# Fitting a minibinder to a Bacillales HTH domain

The surface this binder covers is mostly helical, with a hydrophobic patch bordered by lysines and an arginine, and a short strand alongside. It belongs to an HTH domain-containing protein from Bacillales.

Target sequence: MSKIIFTEFQQKQLEANPNVLKVSDRSITYSPAFKVAAVKENLNGKGPYQIFTEHGFDVSIIGEKKPKQCVKRWRDTFQKYGE

Starting minibinder, 82 residues: SPALRLRRFAMRQARAAGSPEIERYVRNFIRRLQAASADEPDVDEGGLSRRNMRILARFLQFLFGSDGSPEFARRVQRVINQ

In silico complex, binder last:
């Protein structure tokens, strides 16, 4: 589970991002379209931090390690099962 | 059947996403798994082997799961285990 707990203000900031479907105090549901786009951009050479910041995320809110963790997890599944 | 329940669940999630691209992606992935399951011994009436049901479950967790919550993964297991 995530160690980060989002304040109500942070939750509202995350919810304003079109790449986010839902937020709780400790979880984010990213849109499927964003996850697919992030993997494709990463496979073309873009770094996870750059991907998240270009898509409007504030890394200080979600955690500095989250872009790398998320993209790695999504890429591993995409390459194994997706195209 | 577990496979049929999982396939129906997958399509409900894909339709709820509101993206024709995601819906096509999920539908095509299921078709690939059905084709792959044809040569395996434990296929039920839903057209998926146990192995390929596990693969579909992981794929759904990738697309629709939350970062920081196991609740979606638990929903998938309940669908399979009904």
């Amino acid at each position: 589970m995530s160690k980060i707990i989002f304040t109500e203000f942070q939750q509202k900031q995350l919810e304003a991002n079109p790449n986010v479907l839902k937020v709780s105090d400790r979880s984010i549901t990213y849109s499927p379209a964003f996850k697919v786009a992030a993997v494709k951009e990463n496979l073309n050479g873009k770094g996870p931090y750059q991907i998240f910041t270009e898509h409007g995320f504030d890394v200080s809110i979600i955690g500095e390690k989250k872009p790398k963790q998320c993209v790695k997890r999504w890429r591993d599944t995409f390459q194994k099962y997706g195209e | 059947s577990p496979a049929l329940r999982l396939r129906r669940f997958a399509m409900r999630q894909a339709r709820a996403a509101g993206s024709p691209e995601i819906e096509r992606y999920v539908r095509n992935f299921i078709r690939r798994l059905q084709a792959a399951s044809a040569d395996e011994p434990d296929v039920d009436e839903g057209g998926l082997s146990r192995r390929n049901m596990r693969i579909l479950a992981r794929f759904l967790q990738f697309l629709f799961g939350s970062d920081g919550s196991p609740e979606f993964a638990r929903r998938v297991q309940r669908v399979i285990n009904q």

The binder's second and third helices lie across target Pro32, Val36, Phe78 and Tyr81. The loop after the third helix follows the target's strand from Ile28 to Tyr30. Every structure and every effect on binding here is computed, not measured. Each design is built from the best design so far and compared with it.

## Arg58Ile

Q: Binder Arg58, in the third helix, rests against target Tyr81, close to Lys80. Does Arg58Ile make a weaker binder?

A: No, it is predicted to be stronger, and the mutation is kept. Isoleucine still touches Tyr81, and the gain probably comes from removing a positive charge beside the target's lysine.

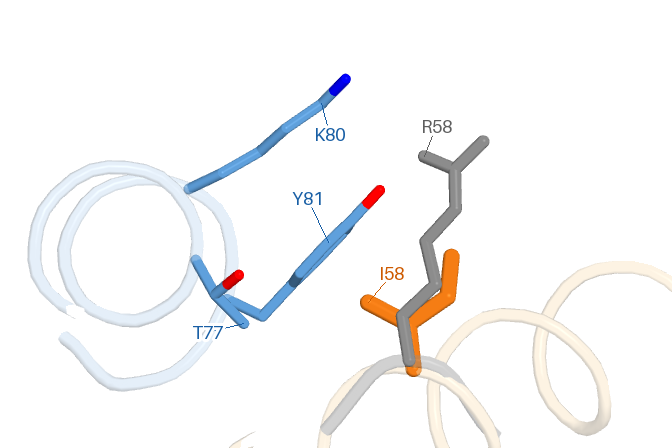
Arg58Ile, with the old side chain in gray, the new one in orange, and target Thr77, Lys80 and Tyr81 in blue. These views use one predicted model apiece and draw its polar contacts as dashes; the text goes by what most predictions agree on, which may be fewer bonds.

## Ile55Glu

Q: Binder Ile55, a turn earlier, also leans on target Tyr81. How would you rate Ile55Glu?

A: Most likely beneficial, by the prediction, and it is carried forward. Glutamate keeps the contact and adds a hydrogen bond to Tyr81. Elsewhere, binder Glu21 and Tyr25 engage target Lys40, and binder Phe59 meets Tyr81. A longer side chain that does not branch beside the backbone may let the helices settle better.

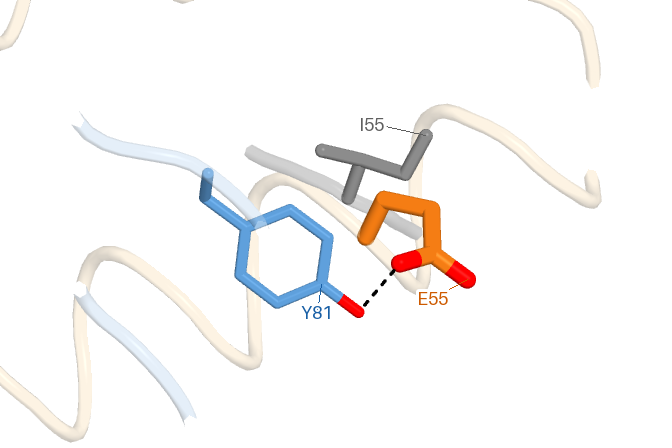
Ile55Glu beside target Tyr81.

## Glu55Gln

Q: Binder Glu55 now touches and hydrogen-bonds to target Tyr81. Would the uncharged Glu55Gln variant bind better or worse?

A: Neither; predicted binding is about the same, so Glu55 stays. Glutamine makes the same contacts, which suggests the negative charge is dispensable.

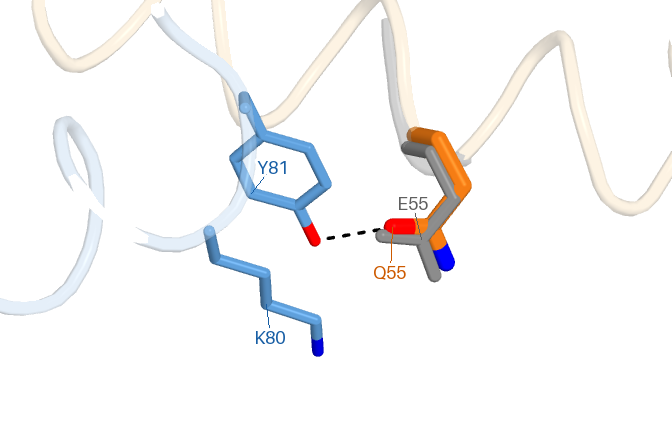
Glu55Gln with target Lys80 and Tyr81.

## Leu63Phe

Q: Binder Leu63, in the third helix, sits against target Pro32 and has a backbone hydrogen bond to Lys35. Does Leu63Phe weaken binding?

A: Yes, the predicted loss is large, and Leu63 remains. The ring reaches target Pro32 and Val36, but binder Tyr25 loses its hold on Val36 and Lys40. The extra bulk seems to crowd out a neighbor.

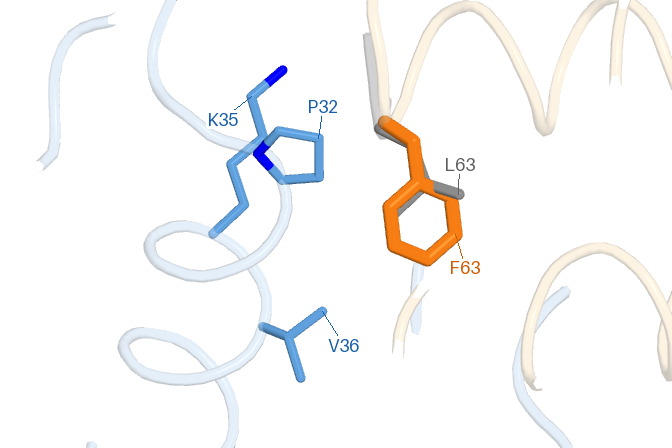
Leu63Phe among target Pro32, Lys35 and Val36.

## Tyr25Trp

Q: Binder Tyr25, in the second helix, covers target Val36 and Phe78 and hydrogen-bonds to Lys40. What is your verdict on Tyr25Trp?

A: Harmful, as modelled, so Tyr25 stays. Tryptophan keeps the hydrophobic contacts and extends to target Gly82 and Glu83, bonding to the Gly82 backbone. However, the Lys40 bond disappears and binder Leu63 leaves Pro32, so the larger ring may unsettle the surrounding fit.

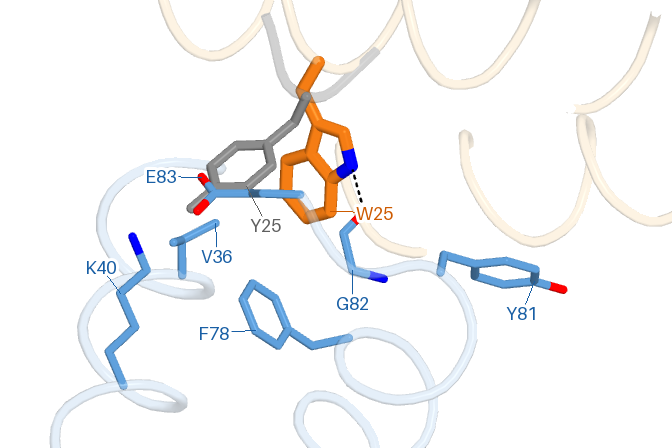
Tyr25Trp with target Val36, Lys40, Phe78, Gly82 and Glu83.

## Ile22Leu

Q: Binder Ile22, in the second helix, presses against target Pro32. Would Ile22Leu bind better or worse?

A: Far worse in the prediction, and it is dropped. Leucine still touches Pro32, but binder Glu21, Tyr25 and Leu63 part from target Lys40, Phe78 and Pro32, respectively. Since the two side chains are isomers, shape is the likely cause.

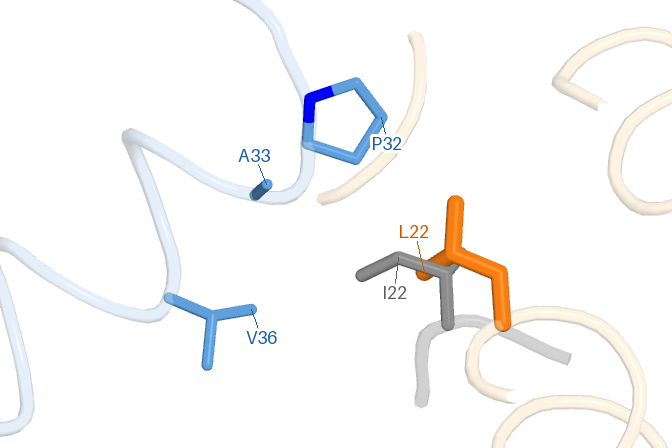
Ile22Leu near target Pro32, Ala33 and Val36.

## Gly68Tyr

Q: Binder Gly68, in the loop, only grazes target Arg26 and Ser27. Is the Gly68Tyr variant a weaker binder?

A: Yes, it is computed to be much weaker, so glycine stays. Tyrosine merely brushes target Lys66, Gln69 and Arg73. Binder Leu63 and Ser66 lose their hydrogen bonds to Lys35 and Thr29, and binder Asp67 leaves Tyr30. The loop may need glycine's backbone freedom to follow the strand.

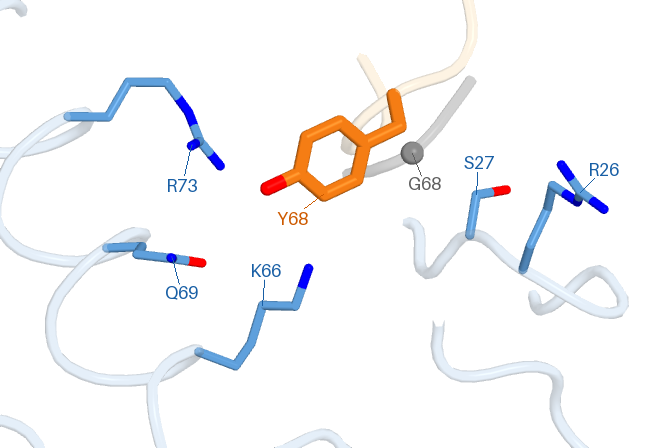
Gly68Tyr with target Arg26, Ser27, Lys66, Gln69 and Arg73.

## Glu71Asp

Q: Binder Glu71, in the fourth helix, makes glancing contact with target Lys22. How does Glu71Asp rate?

A: Most likely neutral for predicted binding, and Glu71 is retained. The shorter aspartate finds no lasting partner, which probably matters little at the edge of the site.

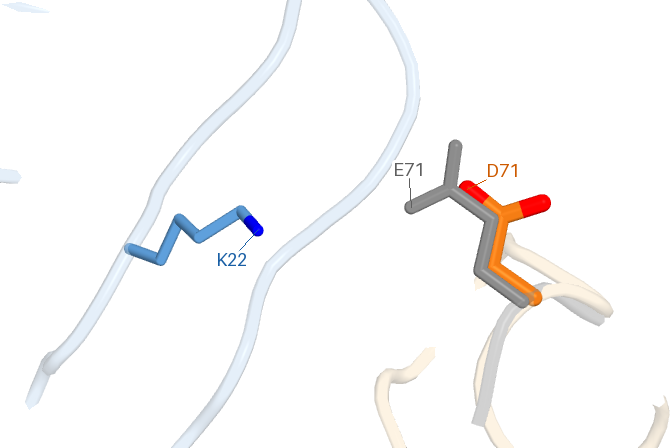
Glu71Asp and target Lys22.

## Glu55Phe

Q: Binder Glu55 offers target Tyr81 both packing and a hydrogen bond. Would Glu55Phe do better or worse than the best design so far?

A: Neither; the computed result is about level, and Glu55 stays. Phenylalanine lies against Tyr81 without the hydrogen bond. That bond therefore looks optional, though contact between the rings may compensate for it.

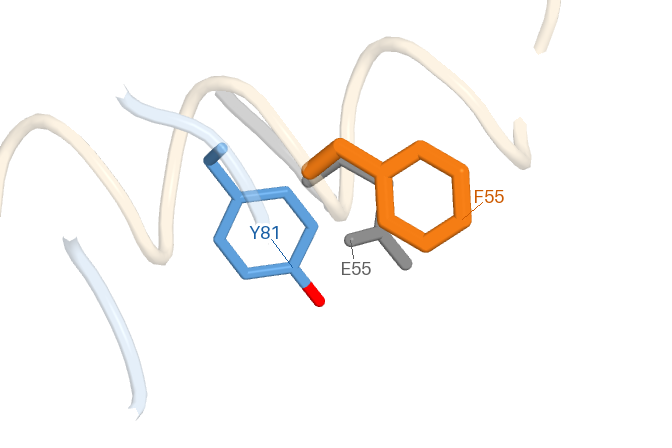
Glu55Phe next to target Tyr81.

## Tyr25Lys

Q: Recall that binder Tyr25 contacts target Val36, Phe78 and Lys40. Does Tyr25Lys loosen binding?

A: Yes, greatly, according to the prediction, and it is set aside. Lysine gives up both the hydrophobic contacts and the hydrogen bond while bringing a positive charge near Lys40. Repulsion with nothing to offset it is a plausible explanation.

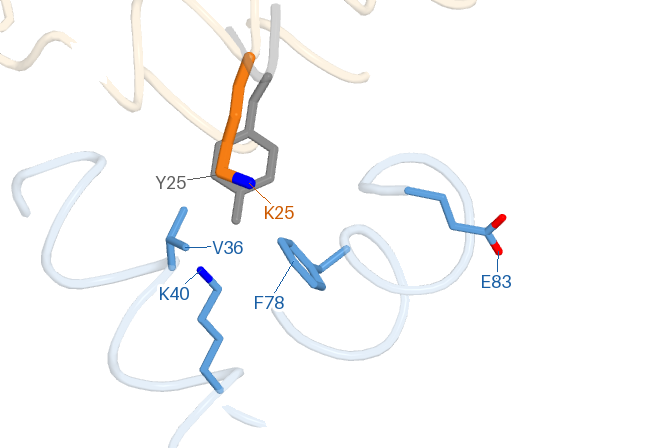
Tyr25Lys with target Val36, Lys40, Phe78 and Glu83.

## Tyr25Gln

Q: Tyr25Gln replaces the same binder ring over target Val36 and Phe78 with an uncharged amide. How would you judge it?

A: Neutral, as far as the prediction goes, so Tyr25 remains. Glutamine loses tyrosine's contacts but hydrogen-bonds to the backbone and side chain of target Glu83, while binder Phe59 reaches Gly82. The new contacts appear to balance the old.

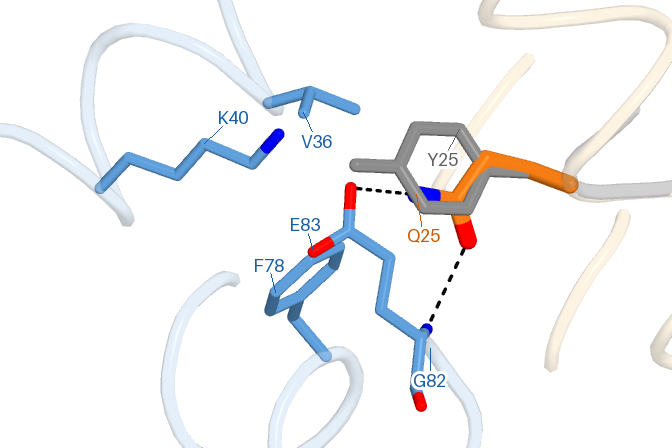
Tyr25Gln with target Val36, Lys40, Phe78, Gly82 and Glu83.

## Ile22Val

Q: Ile22Val trims a carbon from the binder side chain that meets target Pro32. Is binding better or worse?

A: It is predicted to be far worse, and Ile22 is kept. The variant cannot be placed reliably on the target, so there are no contacts to explain the loss. Valine may simply be too short.

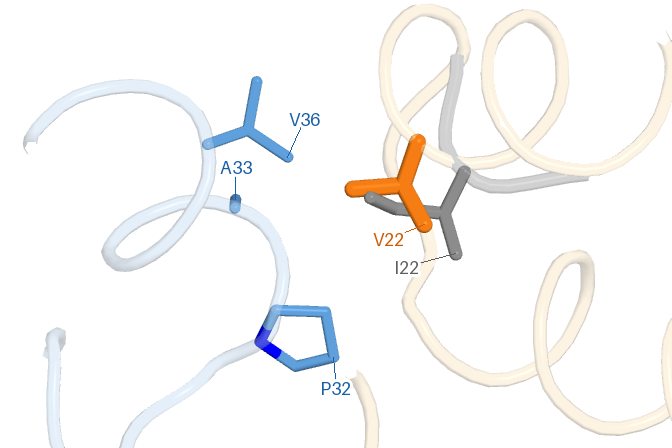
Ile22Val with target Pro32, Ala33 and Val36.

## Tyr25Arg

Q: Tyr25Arg puts a positive charge where the binder's tyrosine bonds to target Lys40 and covers Val36 and Phe78. Is this a weaker binder?

A: No, just about equivalent in the model, and Tyr25 stays. Arginine is close to Lys40, but unlike lysine it preserves contact with Val36 and Phe78. That packing probably makes the charge tolerable.

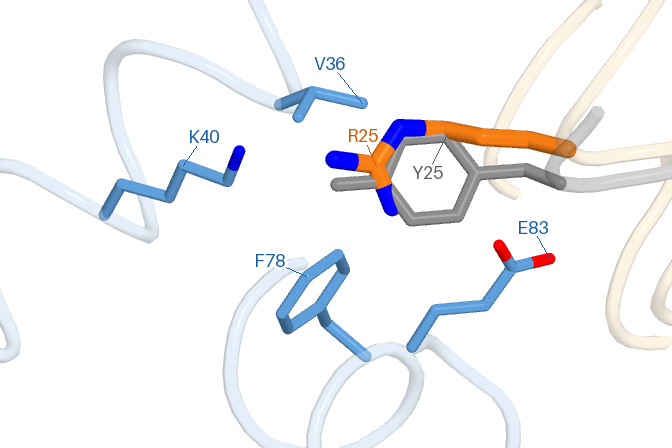
Tyr25Arg with target Val36, Lys40, Phe78 and Glu83.

## Phe64Trp

Q: Binder Phe64, at the end of the third helix, also borders target Pro32. How would you rate Phe64Trp?

A: Harmful to predicted binding, so Phe64 remains. Tryptophan still meets Pro32, binder Asp67 shifts its packing from target Tyr30 to Lys66, and binder Glu71 gains a salt bridge to Lys22. These contacts do not clearly explain the loss.

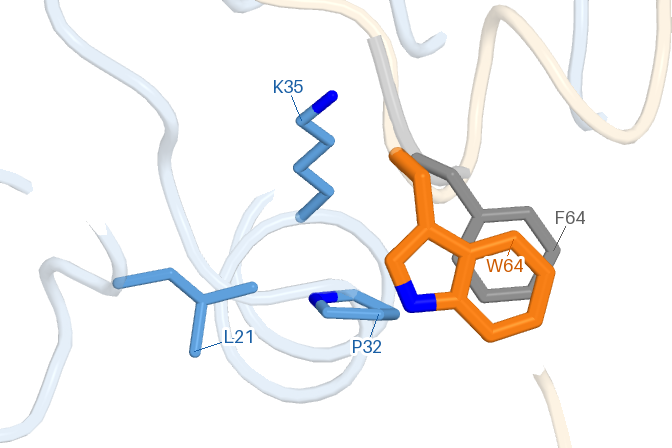
Phe64Trp near target Leu21, Pro32 and Lys35.

## Leu63Lys

Q: Binder Leu63 touches target Pro32 and has its backbone bond to Lys35. Would Leu63Lys bind better or worse?

A: Far worse, by the computation, and Leu63 stays. No dependable bound arrangement emerges, so we can only infer that a charged side chain suits this hydrophobic spot poorly.

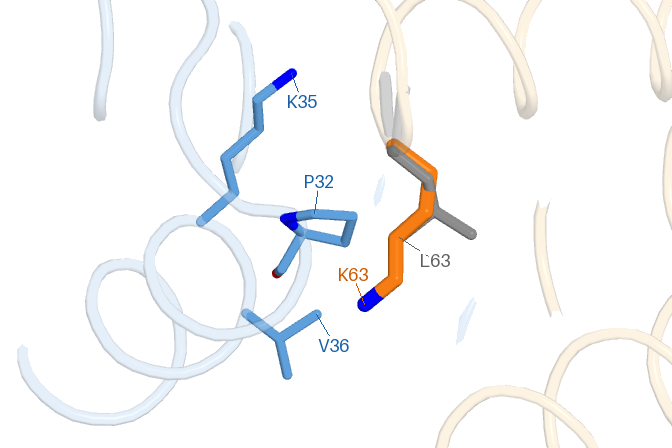
Leu63Lys laid onto the earlier design's pose, with target Pro32, Lys35 and Val36.

## Phe29Leu

Q: Binder Phe29, in the second helix, sets its ring against target Tyr81. Does Phe29Leu weaken binding?

A: No, predicted binding is far stronger, and the mutation is kept. Leucine holds the Tyr81 contact, and binder Tyr25 and Phe59 now reach target Gly82, although binder Asp67 leaves Tyr30. The smaller side chain may let both helices close around this end of the target.

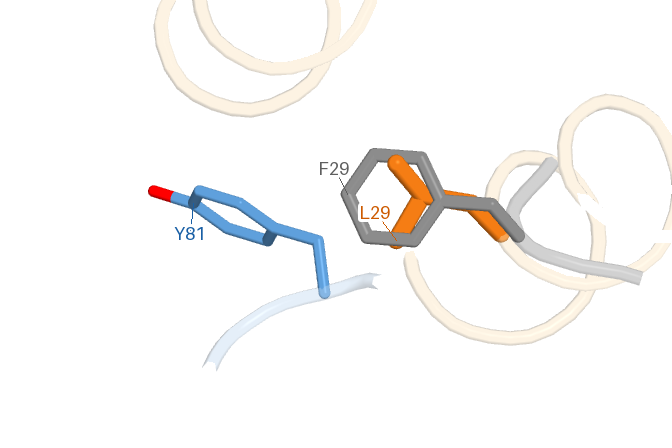
Phe29Leu beside target Tyr81.

## Glu55Gln with Leu29 in place

Q: Binder Glu55 now has a salt bridge to target Lys80 as well as its packing and hydrogen bond with Tyr81. How does Glu55Gln rate here?

A: Most likely neutral again in the prediction, so Glu55 stays. Glutamine retains only the packing against Tyr81, further suggesting that the polar bonds here add little.

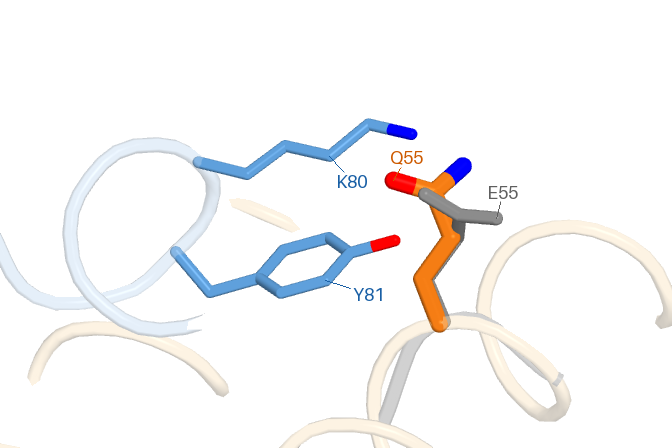
Glu55Gln alongside target Lys80 and Tyr81.

## What this target wants from a binder

The best design overall is Phe29Leu+Ile55Glu+Arg58Ile. Its interface is modelled with confidence, and it is predicted to bind far better than the start.

Its sequence: SPALRLRRFAMRQARAAGSPEIERYVRNLIRRLQAASADEPDVDEGGLSRRNMRELAIFLQFLFGSDGSPEFARRVQRVINQ

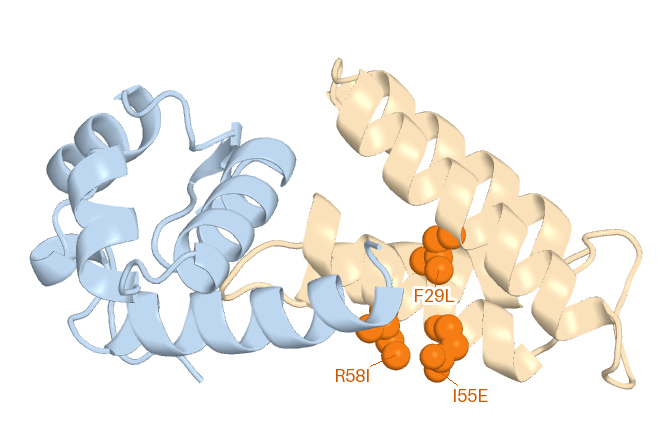
The whole complex, with the target in pale blue, the binder in pale orange, and side chains that differ from the start as orange spheres.

Around target Tyr81, the predictions favor leucine over phenylalanine at binder position 29, and isoleucine over arginine at 58, next to target Lys80. At binder position 55, glutamate improves on isoleucine, and glutamine or phenylalanine does about as well, so shape seems to matter more than charge.

Around target Pro32, they favor a precise hydrophobic fit from binder Ile22, Leu63 and Phe64. Even conservative changes at 22 are costly, as are extra bulk at 63 or 64 and a lysine at 63. Binder position 25 accepts tyrosine or arginine over target Val36 and Phe78, or glutamine bonded to Glu83, while tryptophan and especially lysine are disfavored.

Binder Phe62 spans target Lys35, Val36, Trp74, Thr77 and Phe78. Binder Ser66 and Asp67 bond to the target's strand, and binder Asp67 and Glu21 pair with its basic rim. These residues look important in the model, though no mutation tests them. Beside the strand, the predictions favor keeping the binder's flexible Gly68 and avoiding a bulky tyrosine there.